Student: The target is a cold-shock protein from Pseudomonadaceae: MDKPYDESPSAPTTGDDTPVVQHQGLVIELDAGQGRGRIETTDGRQLPFHRRDVAGGAFDGLRKGDQVRFAEELGDEGPEARKVERGEV

The starting binder is a nanobody: EVQLVESGGGLVKPGGSLRLSCAASGFTLGNFTMLWFRQAPGKEREFVSAILRSGKIDYADSVKGRFTISRDNAKNSLYLQMNSLRAEDTAVYYCVTFRPDGGVWTTYWGQGTLVTVSS

Co-folded model of the target and the binder:
């Protein structure tokens, strides 16, 4: 059982033994027609995401420069941002 | 302490030009993504332009070709050159940076500078 005071500073663990690091970034590209975007992560990488990867169907509410949180997951074409949600501004 | 102070706003006729400045203190501007946002009365804040940490520059489609973002790392300052101004460019313009505070990254906003484009 995990100790209550020794939690990772990252996102809560979801369904495995390893703590999940919740990533942060900025939306740097959006193509509403193609339903695609790109995020610059805090470690300087750029990750793609798709409309379905945005929480609550909120893709059309995203804009360039929005601060977001996301999970990094391996997709068919490499690392992608998943479960993308707007952070507080 | 992090501060962003915008200046250079004012009243200008359509077709005119203005140059906005943003002086940064409390951090090295060149190490972080720097952005310009604007907010027109009764509207949500909207993205204008950015210089990313990689050095890549981006613009909103509505300003592309008319606005130019730049920075001067020696003066720790960000600039927005605005040409061919239109009435729809009327807004408060904000200098913004994305950087960490206590391990959590967030956007930091200046107080804004008002640009009014009117005949």
């Amino acid at each position: 059982m995990d100790k209550p005071y020794d939690e990772s500073p990252s996102a809560p663990t979801t369904g495995d033994d390893t703590p999940v690091v919740q990533h942060q970034g900025l939306v740097i590209e959006l193509d509403a027609g193609q339903g695609r975007g790109r995020i610059e992560t805090t470690d300087g990488r750029q990750l793609p995401f798709h409309r379905r990867d945005v929480a609550g169907g909120a893709f059309d509410g995203l804009r360039k420069g929005d601060q977001v949180r996301f999970a990094e997951e391996l997709g068919d074409e490499g690392p992608e941002a998943r479960k993308v949600e707007r952070g507080e501004v | 302490e992090v501060q962003l102070v915008e200046s250079g706003g004012g009243l200008v006729k359509p077709g005119g030009s203005l140059r906005l400045s943003c002086a940064a203190s409390g951090f090295t501007l060149g190490n972080f993504t720097m952005l310009w946002f604007r907010q027109a009365p009764g509207k949500e804040r909207e993205f204008v332009s950015a210089i990313l940490r990689s050095g890549k520059i981006d613009y909103a489609d509505s300003v592309k070709g008319r606005f130019t973002i730049s920075r001067d790392n020696a003066k720790n300052s960000l600039y927005l050159q605005m040409n061919s101004l239109r009435a729809e460019d009327t807004a408060v313009y904000y200098c913004v940076t994305f950087r960490p505070d206590g391990g959590v990254w967030t956007t930091y906003w200046g107080q804004g500078t008002l640009v009014t484009v009117s005949s």

Tutor: Every structure and outcome here is a model's prediction, with nothing measured in an assay.

Student: The first trial is F98S. The binder's F98, in CDR3, rests against target G25, L26, T42 and Q67. In the model, does the swap tighten or loosen the complex?

Tutor: It loosens the modelled complex greatly, leaving no reliable binding position. Serine is probably too small to cover the surface under the ring. The starting design remains the template, our best so far.

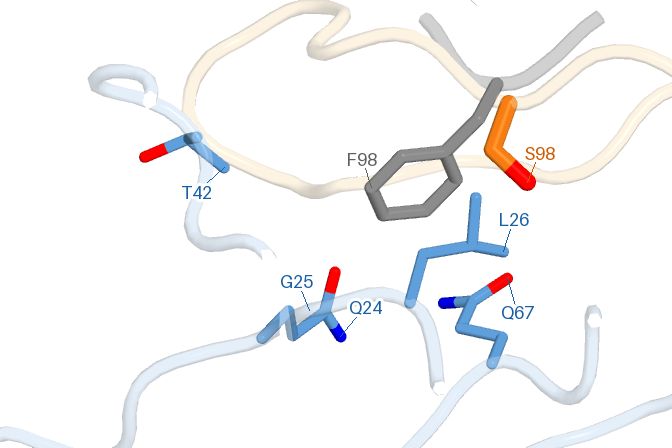
F98S is shown with the old side chain in gray, the new one in orange, and target Q24, G25, L26, T42 and Q67 in blue. The close-ups each come from a single predicted structure, whose polar contacts are dashed; the description keeps to bonds found in a majority of the models.

Student: W105 in CDR3 lies against target Q24 and T42 and makes backbone hydrogen bonds to Q24 and Q67. What would you expect W105T to do to binding?

Tutor: Probably weaken it, so W105 stays. The variant cannot be placed with confidence. Threonine could form the same backbone bonds, which suggests that the large ring helps seat the loop.

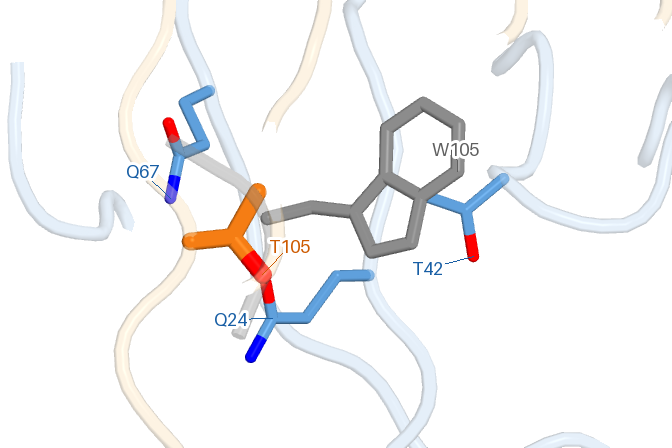
W105T is shown with target Q24, T42 and Q67.

Student: R53 in CDR2 hydrogen bonds through its backbone to target E40, and also bonds to the backbone of target T42. Is R53P expected to increase affinity?

Tutor: No; a decrease is expected, and the template stands. No dependable pose emerges. Proline lacks arginine's reach and backbone NH, and it restricts the loop's shape, any of which could matter.

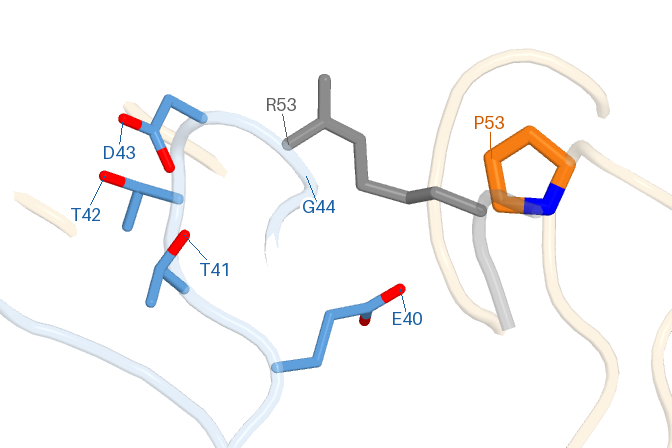
R53P is laid onto the earlier design's pose, beside target E40, T41, T42, D43 and G44.

Student: T107 in CDR3 makes a backbone hydrogen bond to target Q67. Does T107L push affinity up or down?

Tutor: Up, by prediction. Leucine keeps that bond and adds packing against target L26 and Q67. A longer, nonpolar side chain probably suits the greasy surface of L26. T107L joins the template.

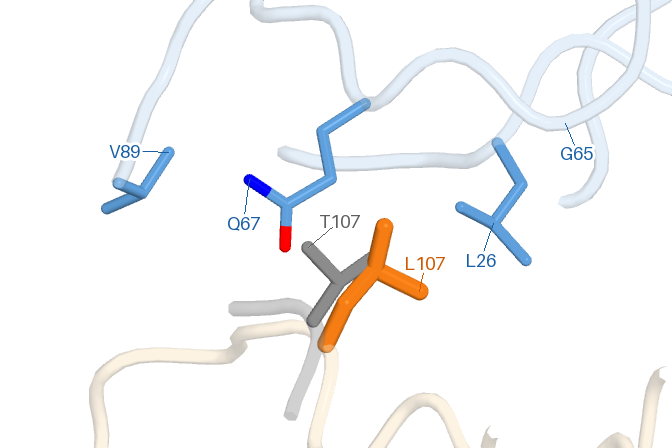
T107L is shown with target L26, G65, Q67 and V89.

Student: L107Y replaces that leucine, which touches target L26 and Q67. Does the modelled complex tighten or loosen?

Tutor: It loosens sharply in the model, with no trustworthy pose to inspect. Tyrosine's rigid ring may be too bulky for a space that accepts leucine. The template keeps L107.

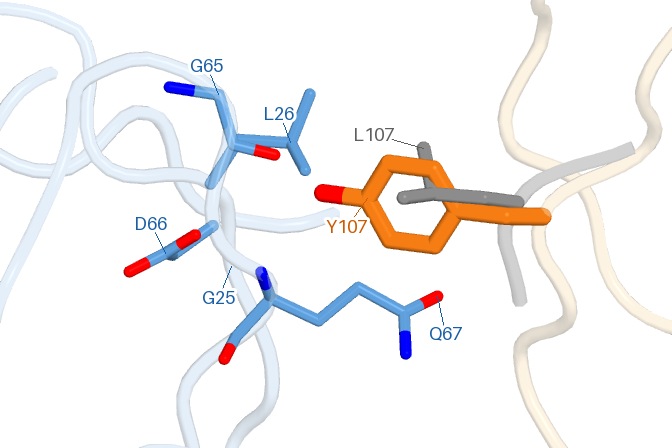
L107Y is laid onto the earlier design's pose, near target G25, L26, G65, D66 and Q67.

Student: In this template, binder R53 leans on target E40, besides hydrogen bonding to it and to the T42 backbone. What should R53T do to binding, if anything?

Tutor: It is predicted to weaken it, so R53 stays. Threonine keeps the backbone bond to E40 and adds a side-chain bond there, but loses the packing and the link to T42. It seems too short to replace arginine.

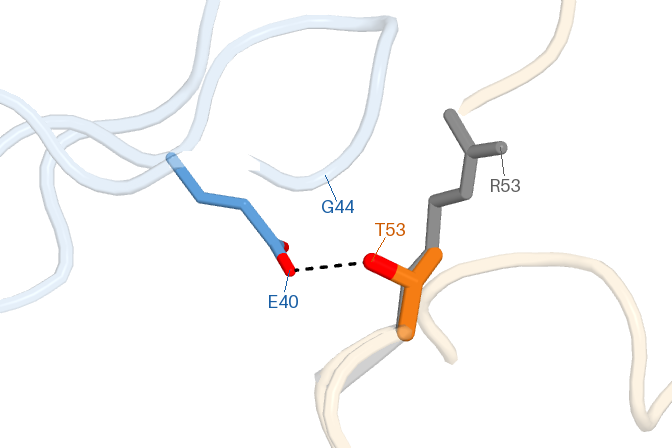
R53T is shown with target E40 and G44, with the old binder laid onto the new pose.

Student: V104 in CDR3 only grazes target Q24 and V89. Is V104Y expected to raise affinity?

Tutor: No; essentially no change is expected, and the template keeps valine. Tyrosine does settle against Q24, but this may be a peripheral spot where extra contact is worth little.

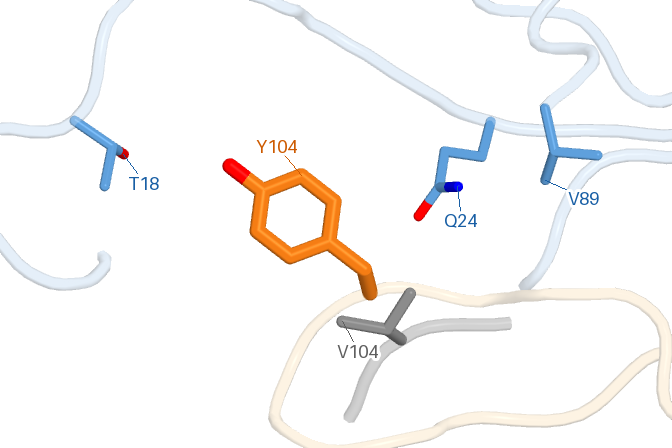
V104Y is shown with target T18, Q24 and V89.

Student: L52 in CDR2 sits against target I28 and E40. In your opinion, does L52F move affinity up or down?

Tutor: Down, the model suggests. Phenylalanine still meets I28 but no longer E40. A flat ring may fit these target strands less well than branched leucine, which is retained.

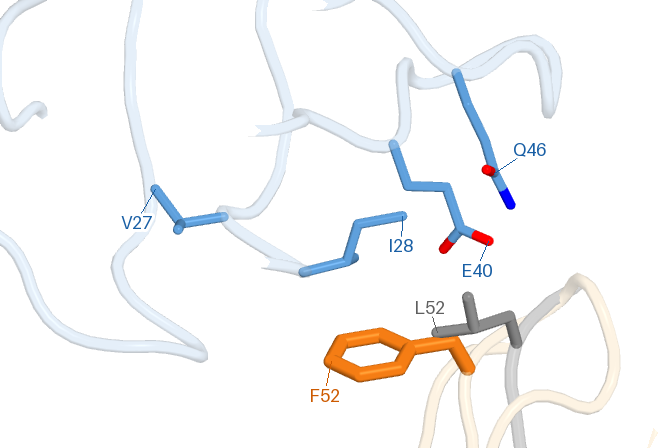
L52F is shown with target V27, I28, E40 and Q46.

Student: F98M replaces the binder ring that covers target G25, L26, T42 and Q67. Is the computed complex tighter or looser?

Tutor: Far looser in the prediction, and no convincing pose is found. Methionine is hydrophobic but slim and flexible, so the site seems to need a broad, rigid face as well. The template is unchanged.

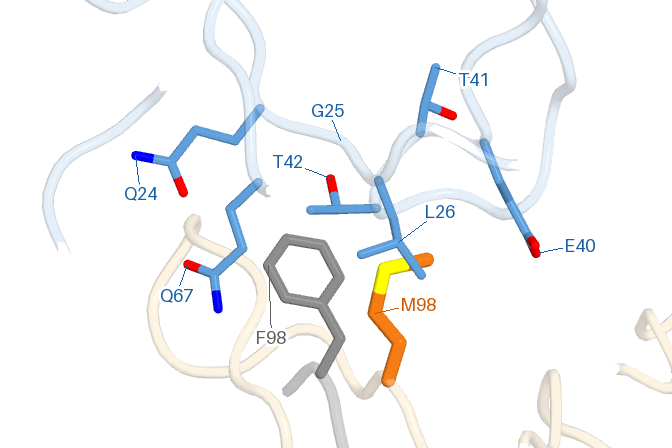
F98M is shown with target Q24, G25, L26, E40, T41, T42 and Q67.

Student: Binder R53 still has its packing on target E40 and its hydrogen bonds to E40 and T42. What would you expect from R53N?

Tutor: Weaker predicted binding, so arginine stays. Asparagine preserves those bonds, and binder S54 gains hydrogen bonds to E40. Yet the packing on E40 disappears, as with threonine, suggesting that arginine's long side chain supplies something extra bonds do not replace.

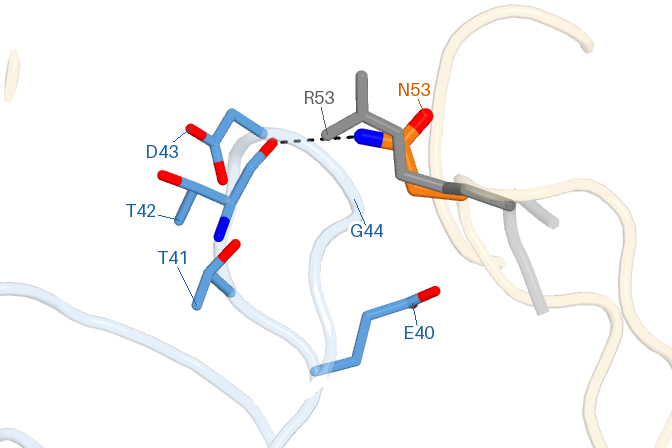
R53N is shown with target E40, T41, T42, D43 and G44.

Student: Next is F98W, at the binder position touching target G25, L26, T42 and Q67. Is affinity expected to increase?

Tutor: Yes, an increase is expected. Tryptophan keeps those contacts, extends to target Q24, E40 and T41, and hydrogen bonds to Q67. Binder L52 loses its packing on E40, and binder R53 its backbone bond there, but the wider ring and its NH apparently outweigh this. F98W enters the template alongside T107L.

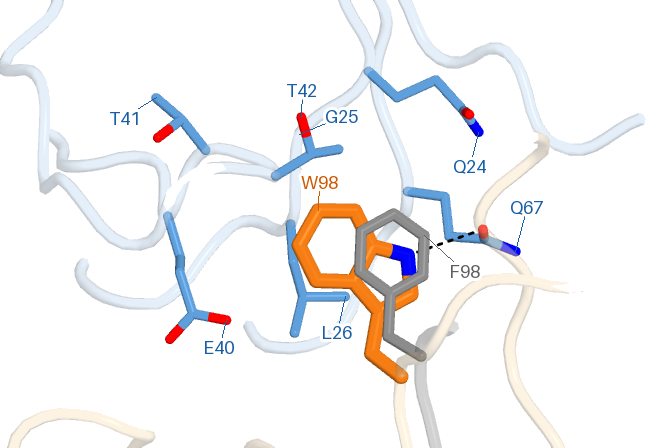
F98W is shown with target Q24, G25, L26, E40, T41, T42 and Q67.

Student: R99 in CDR3 has no lasting contact with the target. Does R99G send affinity up or down?

Tutor: Up, according to the model, and the swap is carried forward. Glycine makes no consistent contact either, so the contacts do not explain the gain. It might let the loop bend more easily beside W98, but that is conjecture.

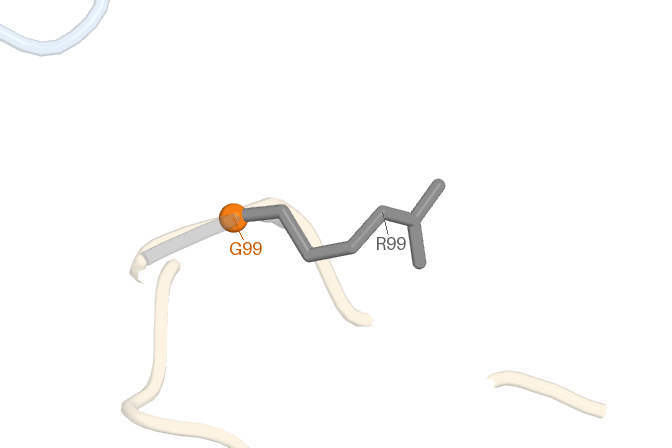
R99G is shown with no target residue close enough to be drawn.

Student: L35 in CDR1 now just brushes target G65. In the model, does L35Y tighten or loosen the complex?

Tutor: The modelled complex loosens greatly, and the binder's placement becomes uncertain. A light contact need not mean spare room: tyrosine may crowd the interface or neighbouring binder residues. L35 stays.

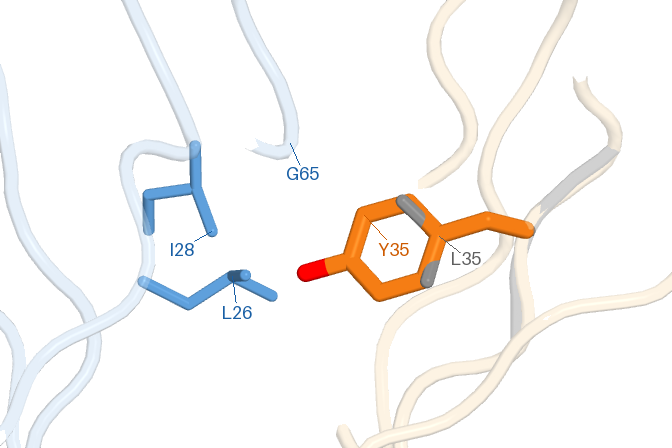
L35Y is laid onto the earlier design's pose, near target L26, I28 and G65.

Student: Binder W98 spans target Q24 to L26, E40 to T42, and Q67, to which it also hydrogen bonds. What would W98M do to binding?

Tutor: I would expect it to weaken it severely. Methionine touches only G25, L26 and Q67, without the hydrogen bond. Elsewhere, binder T33 gains contact with target L26, binder R53 with target G44, and binder W105 makes a backbone bond to Q67. These apparently cannot make up for the aromatic ring, so W98 stays.

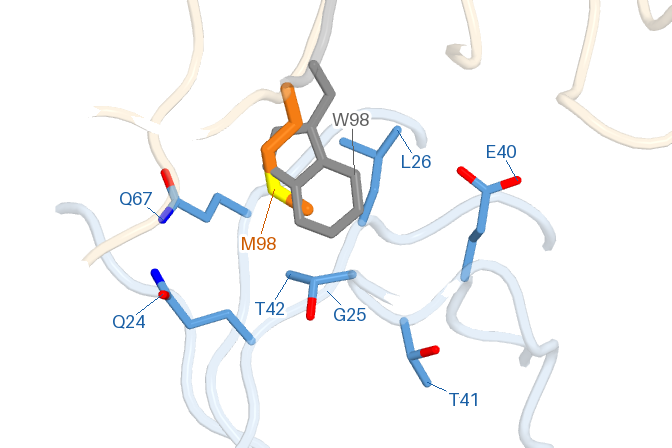
W98M is shown with target Q24, G25, L26, E40, T41, T42 and Q67.

Student: T33 in CDR1 hydrogen bonds to target E40. Is T33D expected to improve affinity?

Tutor: No; a decrease is expected, so T33 stays. Aspartate presses against E40, probably trading a hydrogen bond for repulsion between negative charges. Binder R53 now forms a salt bridge with E40 instead of packing there, and binder W98 stops packing against target Q67. Binder L35 gains contact with target L26, and binder E44 a salt bridge with target R63, but seemingly these do not compensate.

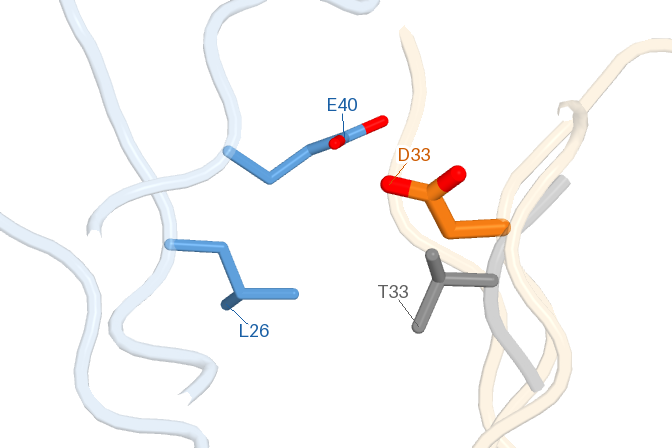
T33D is shown with target L26 and E40.

Student: Binder V104 makes only glancing contact with target Q24. Does V104N push affinity up or down?

Tutor: Neither direction, it seems from the prediction. Asparagine rests against Q24, as tyrosine did, again suggesting a tolerant position. The template keeps valine.

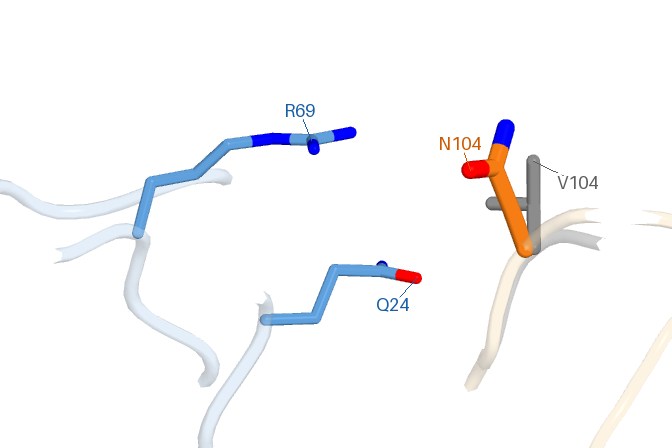
V104N is shown with target Q24 and R69.

Student: Which design ranks best overall?

Tutor: The one carrying F98W, R99G and T107L. It is predicted to bind far better than the start, with a confidently modelled interface.

Its sequence is: EVQLVESGGGLVKPGGSLRLSCAASGFTLGNFTMLWFRQAPGKEREFVSAILRSGKIDYADSVKGRFTISRDNAKNSLYLQMNSLRAEDTAVYYCVTWGPDGGVWTLYWGQGTLVTVSS

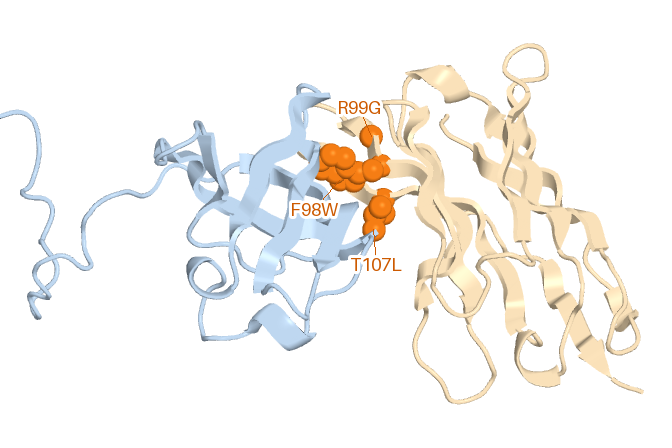
The whole final complex is shown with the target in pale blue, the binder in pale orange, and the side chains that differ from the start as orange spheres.

Student: What does this target want from a binder?

Tutor: The predictions favor a broad aromatic side chain at binder position 98, covering the target strands around L26 and Q67. Tryptophan does best, then phenylalanine, while methionine and serine do far worse. Nearby in CDR3, they favor tryptophan at 105 against target T42, a medium-sized nonpolar leucine at 107 against target Q67, and glycine over arginine at 99. Position 104 accepts valine, tyrosine or asparagine about equally.

Around target E40, they favor a neutral hydrogen bond donor at binder position 33 and a long arginine at 53, with leucine at 52 against target I28. The final model also has salt bridges from binder K56 to target E29 and binder D58 to target K64, while framework F37 and F47 lie against target G65 and K64 respectively, though no trial tests these.

The predictions argue against rings in place of the binder's leucines at 35, 52 and 107, smaller replacements at 53, 98 and 105, and a negative charge at 33, beside target E40.